# Recognizing a mixed surface on a YfiR/HmsC family protein

A surface that mixes hydrocarbon with charge poses a double problem. A binder must cover the nonpolar side chains closely, yet give any polar group it buries a partner to replace the water it loses. The site considered here, on a YfiR/HmsC family protein from Flavobacteriaceae, sets isoleucines and leucines among acidic and other polar residues.

The target sequence is: MPENIQAALLPKVLKFNSELSEKVKIKMLIVYDNNSLNTKDKFFKELKGVMEIKAIRSIELDETISGYDLVYFMPGLADLAIICKSQKILSVTGISQYVEEGKISLGFGIQNNKPKIFVNLTSLDEEGQSFSSDILRIAKIFN

The starting design, a 68-residue minibinder, is: QEDEEERRMRRRFREFLKRVERLAERFAKSGVDPRRFRRFFKSMMRRFLEEMQEEQEERLAKRAESSQ

Modelled complex:
Amino acid sequence: MPENIQAALLPKVLKFNSELSEKVKIKMLIVYDNNSLNTKDKFFKELKGVMEIKAIRSIELDETISGYDLVYFMPGLADLAIICKSQKILSVTGISQYVEEGKISLGFGIQNNKPKIFVNLTSLDEEGQSFSSDILRIAKIFN
Amino acid sequence: QEDEEERRMRRRFREFLKRVERLAERFAKSGVDPRRFRRFFKSMMRRFLEEMQEEQEERLAKRAESSQ
């Protein structure tokens, strides 16, 4: 899924999250590595004016992410998303397969040649997160 | 200079291992499935080793360019 489309959708989707909908400032952490440096920079630029964003290399990830409201994992980094379940933080991806597999809770992908939102309910519960029924009606749901 | 770089790399590895150890303790307290932690650890270690190798390759390439 192109980064600019994800950047347009993500803030709107977050308005349906029960824990985040009332926040004045949403803090996002982007986790990346050398393979996603350019993609990370583009995504960061698209979202910088919309929310508070930091980016960290995957190998620098540690236990001190509890100040973030969500963590976005670049491709290839889904196994690191277990930290979001340990610390009750929303995990996000542009790779719908990670959501289907239950590694990441919220994702963006293509279905029938159209942008689609993907949600895994088991992963979401493990992260202490919930979305209103309005978004869950239009998302593709996995358990 | 090589000794200094080796000491720096060894220190980075120790700091990385300490970071992973703290994460493991956090995961144990949170009730996360041990299989998920093992995958997490393998992924972190693989990426650390890849970055170390890439840094070494970049260092060697820069030395080759400046040998003129």

The binder presents two helices joined by a loop. Each trial makes one mutation in the running best, which is initially the starting design. All structures, and all judgments of whether binding rises, falls or holds, come from computation rather than measurement.

## Trial 1: Phenylalanine in place of Met44

Met44, in the binder's second helix, packs against target Ile59 and Leu80. With phenylalanine here, predicted binding deteriorates sharply relative to the running best. The variant cannot be placed reliably on the target. A rigid ring probably fits poorly where a flexible methionine can adapt.

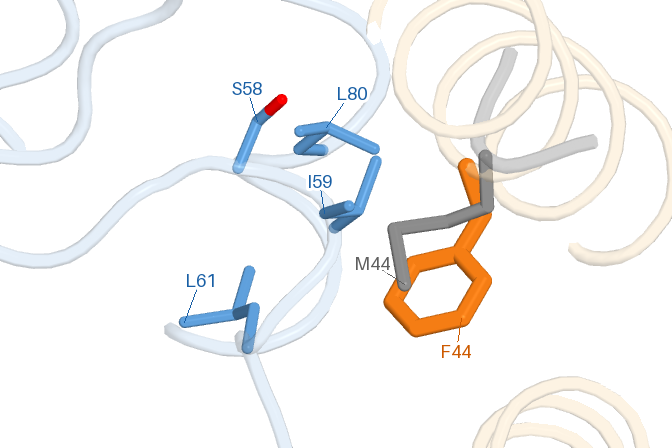
Phenylalanine (new side chain, orange) in place of Met44 (old side chain, gray), laid onto the earlier design's pose, with target Ser58, Ile59, Leu61 and Leu80 in blue. The close-ups each come from a single predicted structure, whose polar contacts are dashed; a bond that most other predictions lack is treated as absent in the text.

## Trial 2: Methionine in place of Phe16

Phe16, in the binder's first helix, only grazes target Ile59. Benchmarked against the running best, the methionine variant ranks lower for predicted binding. Its position on the target is uncertain, and so light an original contact does little to explain the loss.

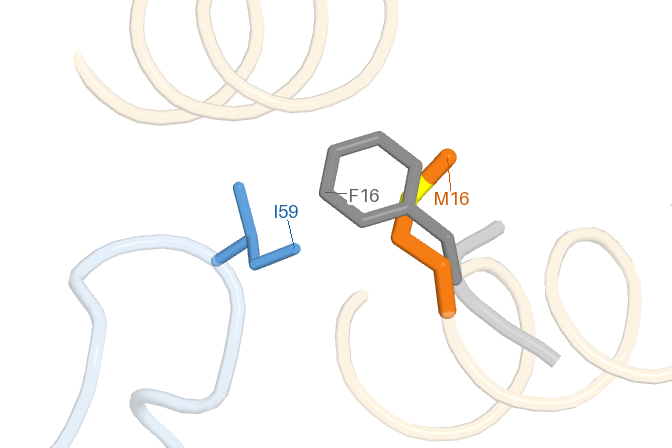
Methionine in place of Phe16, with target Ile59.

## Trial 3: Tyrosine in place of Phe27

Binder Phe27, in the first helix, rests on target Ile82, Ile83 and Ser86. If tyrosine takes its place, binding is expected to drop steeply. No dependable complex emerges. The only addition is a hydroxyl, which may be crowded or lack a hydrogen-bond partner on this largely nonpolar patch.

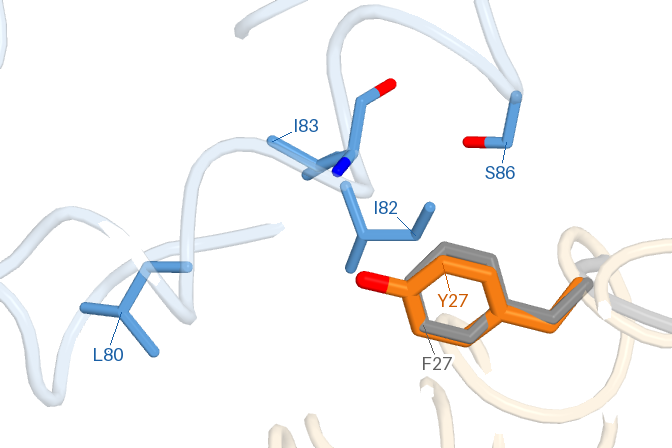
Tyrosine in place of Phe27, with target Leu80, Ile82, Ile83 and Ser86.

## Trial 4: Lysine in place of Leu23

Leu23, in the binder's first helix, lies against target Asp62, Glu63 and Ile83. With lysine, predicted affinity is greatly diminished, and the binding arrangement becomes uncertain. Although acids are nearby, leucine offers them packing, and a charge in its place may cost more in lost hydration than it recovers in attraction.

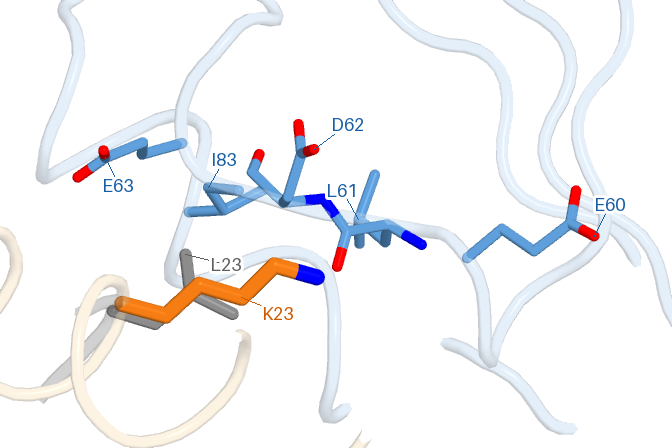
Lysine in place of Leu23, laid onto the earlier design's pose, with target Glu60, Leu61, Asp62, Glu63 and Ile83.

## Trial 5: Valine in place of Phe16

Valine replaces the binder ring that brushes target Ile59. Relative to the running best, modelled binding deteriorates, and no trustworthy placement is found. Like methionine, valine is nonpolar, which suggests that the ring's size or shape also matters.

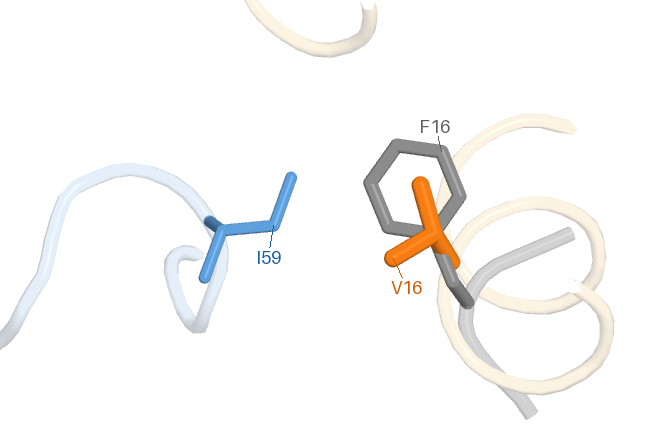
Valine in place of Phe16, with target Ile59.

## Trial 6: Methionine in place of Phe40

Binder Phe40, in the second helix, covers target Leu80 and Ile82. The methionine variant ranks below the running best for predicted binding and has no well-defined position on the target. A broad ring plausibly spans these branched side chains better than a slender chain can.

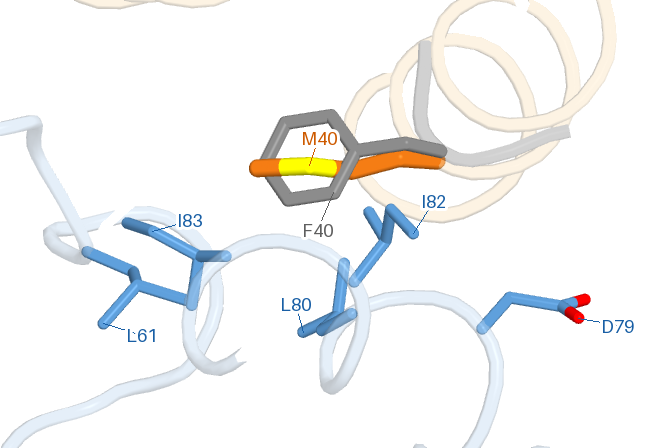
Methionine in place of Phe40, with target Leu61, Asp79, Leu80, Ile82 and Ile83.

## Trial 7: Phenylalanine in place of Glu51

Glu51, in the binder's second helix, forms a salt bridge with target Arg57 and packs on target Ile59. If it becomes phenylalanine, binding is predicted to go up, and the mutation is carried forward.

The salt bridge is gone, but the ring lies against both Arg57 and Ile59. Covering isoleucine with hydrocarbon is probably worth more than an ion pair that competes with water. Other contacts shift too: binder Arg26 gains packing on target Glu63 and a hydrogen bond to Gln87, binder Met44 reaches target Leu61, and binder Leu23 slips away from target Glu63 and Ile83.

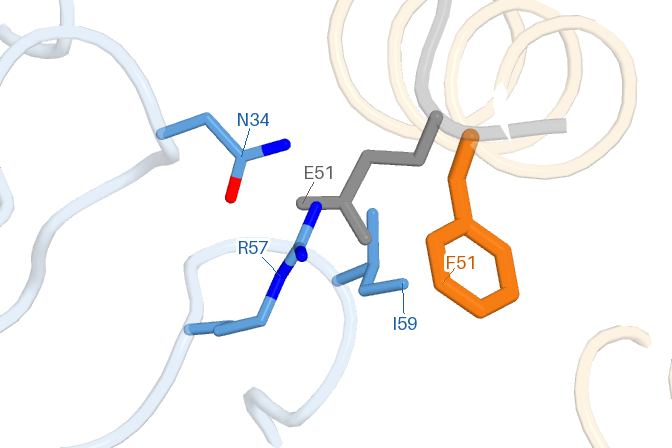
Phenylalanine in place of Glu51, with target Asn34, Arg57 and Ile59.

## Trial 8: Threonine in place of Phe16

Threonine, small and polar, replaces the binder ring at the edge of target Ile59. Predicted affinity falls far below that of the running best, with no reliable complex. Since methionine and valine also lose ground, the ring may support the binder's own helix packing, though the target contacts cannot establish this.

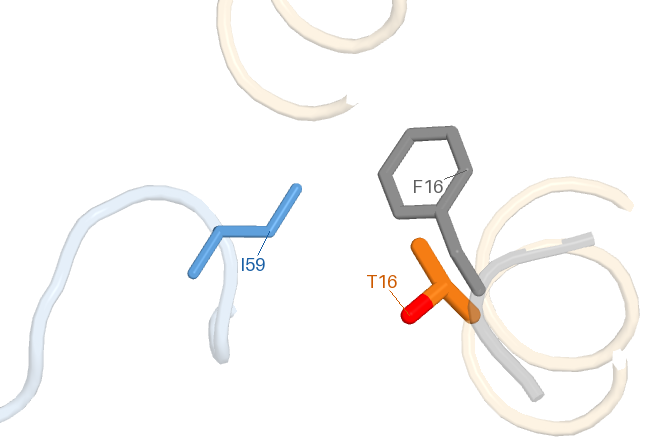
Threonine in place of Phe16, with target Ile59.

## Trial 9: Serine in place of Arg47

Binder Arg47, in the second helix, makes a salt bridge to target Asp33 and a hydrogen bond to the backbone of target Gly76. With serine, computed binding deteriorates severely, and the variant finds no settled placement. Serine is uncharged and presumably too short to reach either partner.

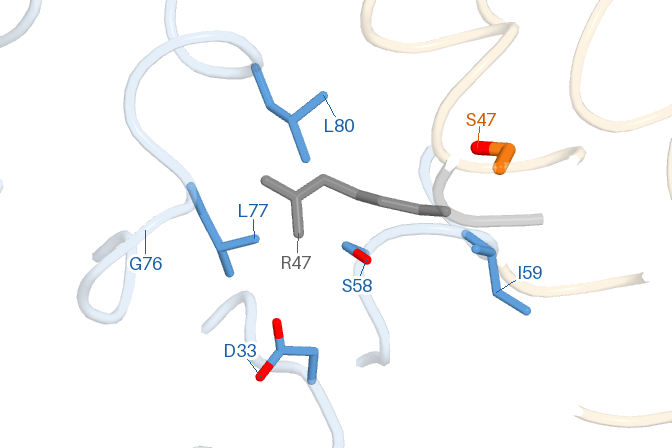
Serine in place of Arg47, laid onto the earlier design's pose, with target Asp33, Ser58, Ile59, Gly76, Leu77 and Leu80.

## Trial 10: Isoleucine in place of Phe27

Isoleucine replaces the binder ring that lies across target Ile82, Ile83 and Ser86. Benchmarked against the running best, it ranks lower for predicted binding. Only the Ile82 contact survives at this position, although binder Arg36 gains packing on target Lys85. Together with tyrosine, this suggests a need for both a ring's breadth and a nonpolar tip.

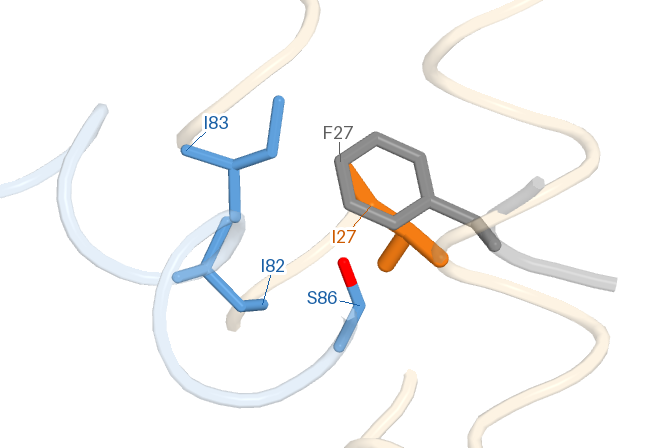
Isoleucine in place of Phe27, with target Ile82, Ile83 and Ser86.

## Trial 11: Asparagine in place of Arg47

An amide replaces the binder arginine that links target Asp33 and Gly76. With this mutation, binding is expected to go down sharply, and the complex is poorly defined. Asparagine can donate hydrogen bonds, but probably lacks the reach and charge to serve both partners.

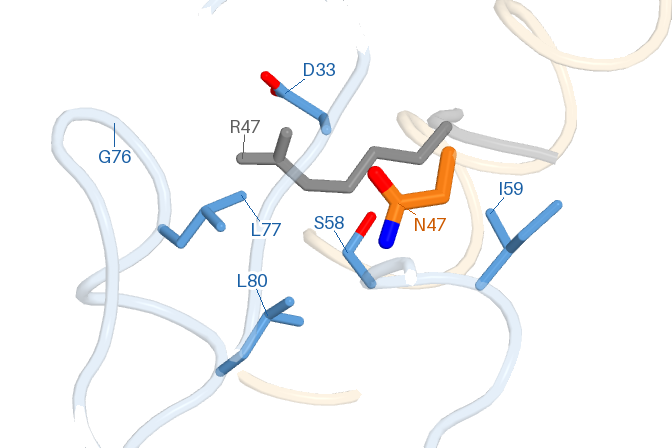
Asparagine in place of Arg47, laid onto the earlier design's pose, with target Asp33, Ser58, Ile59, Gly76, Leu77 and Leu80.

## Trial 12: Tyrosine in place of Arg47

Tyrosine brings a long, neutral side chain to the binder position that engages target Asp33 and Gly76. Predicted affinity is much diminished, again without a dependable placement. Length alone seems insufficient: serine, asparagine and tyrosine all lack the guanidinium group, which can pair with an acid while donating to a backbone carbonyl.

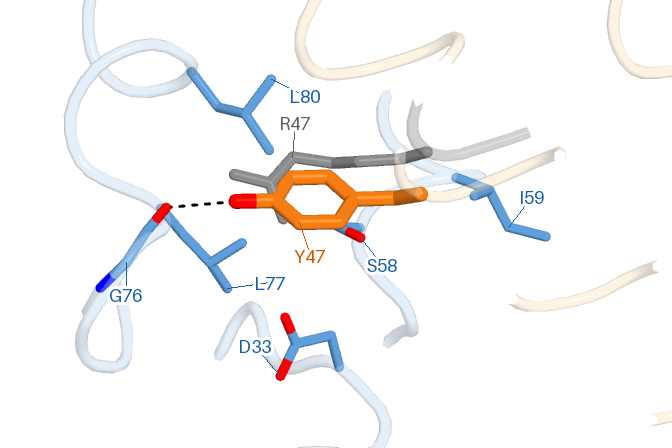
Tyrosine in place of Arg47, with target Asp33, Ser58, Ile59, Gly76, Leu77 and Leu80.

## Trial 13: Phenylalanine in place of Leu23

In the running best, binder Leu23 packs on target Asp62. With phenylalanine, modelled binding deteriorates.

The ring touches target Leu61, Asp62, Glu63 and Ile83. Binder Arg26 exchanges its hydrogen bond to target Gln87 for one to the Glu63 backbone, and binder Arg36 meets target Lys85. However, binder Arg19 and Met44 lose their packing on target Asp62 and Ile59, respectively. The extra bulk seems to win local contact at the expense of the wider fit.

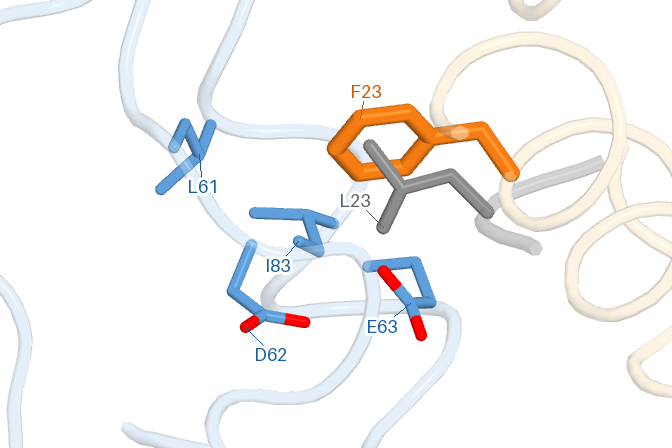
Phenylalanine in place of Leu23, with target Leu61, Asp62, Glu63 and Ile83.

## Trial 14: Threonine in place of Leu23

Threonine shortens the binder side chain that rests on target Asp62. The variant ranks below the running best for predicted binding. Thr23 forms a hydrogen bond to the backbone of target Glu63, and binder Arg22 gains a salt bridge to target Asp62. These polar gains apparently do not repay the loss of leucine's packing.

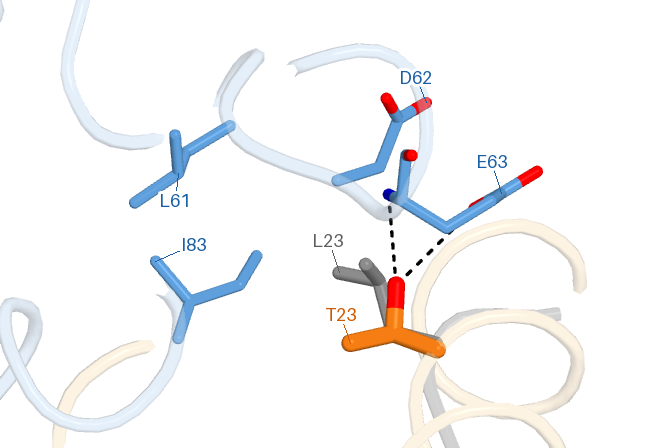
Threonine in place of Leu23, with target Leu61, Asp62, Glu63 and Ile83.

## Trial 15: Phenylalanine in place of Glu5

Glu5, near the start of the binder's first helix, has no persistent contact with the target. If phenylalanine replaces it, binding is predicted to rise, and this mutation joins Phe51 in the running best. The ring makes no lasting target contact either, so the interface does not explain the gain.

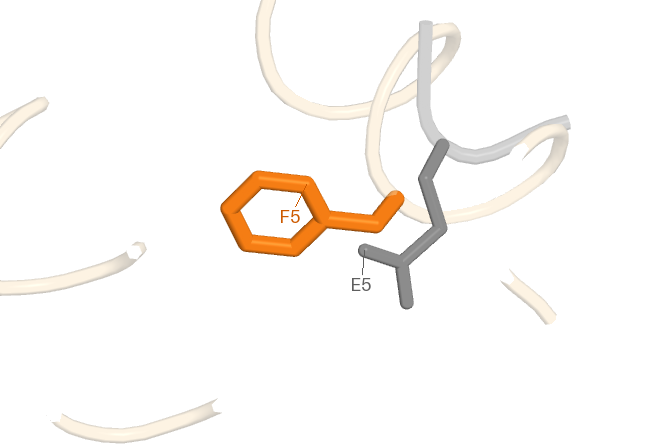
Phenylalanine in place of Glu5, with no target residue near enough to be drawn.

## Trial 16: Isoleucine in place of Phe48

Binder Phe48, in the second helix, packs against target Ile59. With isoleucine, predicted affinity is far below that of the running best.

Ile48 still touches Ile59. Target Ile82 gains contact with binder Phe27 but loses binder Phe37, and binder Arg36 comes close to the like-charged target Lys85. The smaller, branched side chain may alter how the helices sit, although these shifts only partly account for so large a loss.

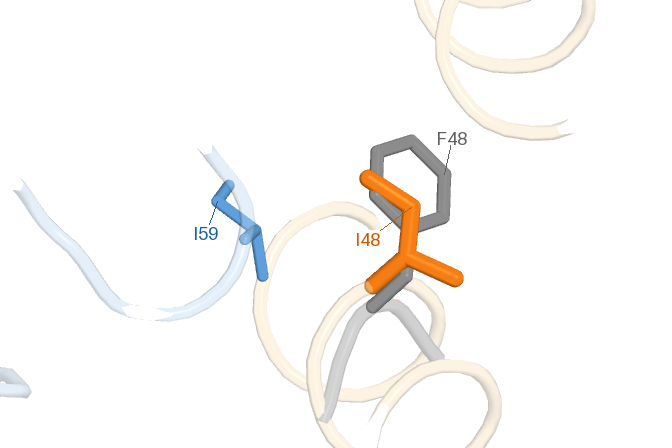
Isoleucine in place of Phe48, with target Ile59.

## Trial 17: Isoleucine in place of Val32

Val32, in the binder's loop, makes only glancing contact with target Ile82, Lys85 and Ser86. With isoleucine, computed binding improves over the running best, and the mutation is retained. Ile32 packs on Lys85. The added carbon probably closes a small gap against the hydrocarbon stem of the lysine.

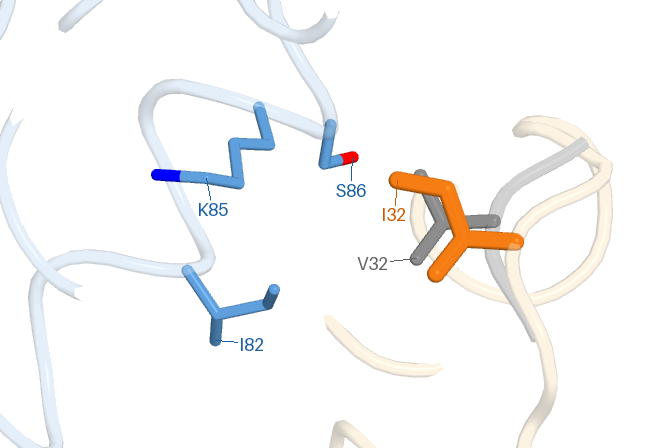
Isoleucine in place of Val32, with target Ile82, Lys85 and Ser86.

## Trial 18: Threonine in place of Leu23

This mutation now meets a running best carrying Phe5, Ile32 and Phe51, in which binder Leu23 packs on target Asp62, Glu63 and Ile83. The variant ranks lower for predicted binding.

Thr23 merely skims those residues and target Leu61. Binder Arg26 gains packing on target Gln87, while binder Arg39 approaches the like-charged target Lys103. In both backgrounds, threonine seems too small to fill leucine's space.

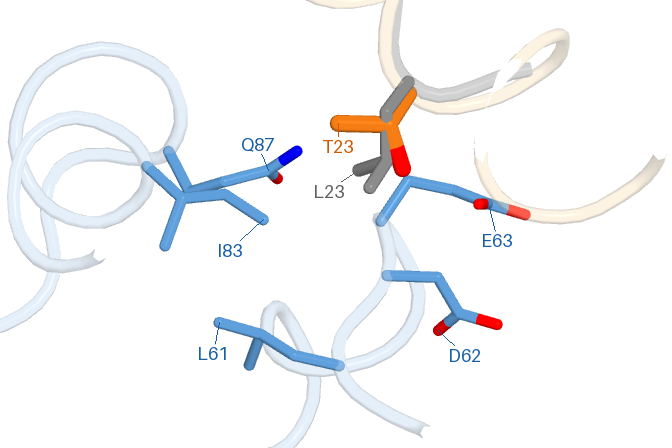
Threonine in place of Leu23, with target Leu61, Asp62, Glu63, Ile83 and Gln87.

## Trial 19: Threonine in place of Ser43

Binder Ser43, in the second helix, lightly contacts target Asp79 and Leu80. If it becomes threonine, binding is expected to stay about level, and the running best keeps serine.

Thr43 packs on Leu80, binder Ile32 reaches target Ser86, and binder Arg39 forms a salt bridge with target Asp79. Yet Arg39 also nears target Lys103, and binder Arg26 loses its packing on target Glu63. The gains and costs may simply cancel.

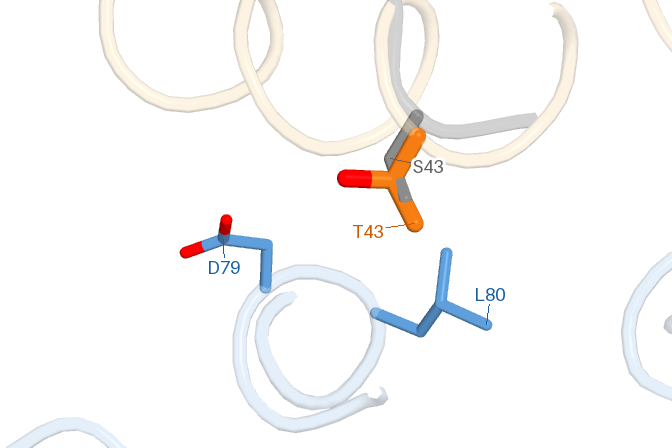
Threonine in place of Ser43, with target Asp79 and Leu80.

## The resulting design

The best design overall carries phenylalanine in place of Glu5, isoleucine in place of Val32 and phenylalanine in place of Glu51. Its predicted binding is far better than that of the starting design, and its interface is modelled with confidence.

Its sequence is: QEDEFERRMRRRFREFLKRVERLAERFAKSGIDPRRFRRFFKSMMRRFLEFMQEEQEERLAKRAESSQ

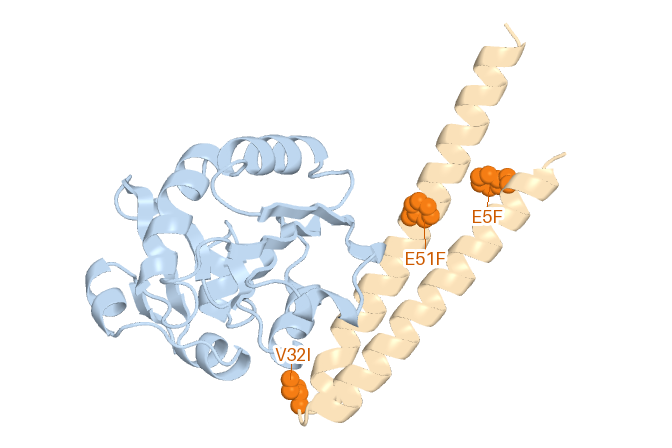
The whole final complex, with the target pale blue, the binder pale orange and side chains that differ from the start as orange spheres.

## What this target asks of a binder

The predictions favor close nonpolar cover of two patches. Around target Ile59, they favor phenylalanine at binder positions 16, 48 and 51, with flexible Met44 extending to target Leu80. Across target Leu80, Ile82 and Ile83, they favor phenylalanine at binder positions 27 and 40. Leucine at binder position 23 outperforms the larger, smaller and charged alternatives tried, and isoleucine at 32 suits the stem of target Lys85. Phe5 is favored for reasons the contacts do not reveal.

Among polar contacts, the predictions most clearly favor keeping binder Arg47, which joins target Asp33 to the Gly76 backbone. Binder Arg19, Arg22, Arg26, Arg36 and Glu54 supply further hydrogen bonds and salt bridges in the model, but their importance is untested.

The predictions disfavor shrinking the interface rings, adding a hydroxyl at binder position 27, placing a ring at 23 or 44, and removing the guanidinium at 47. They favor side chains matched in size and chemistry to their surroundings over those that merely add contacts.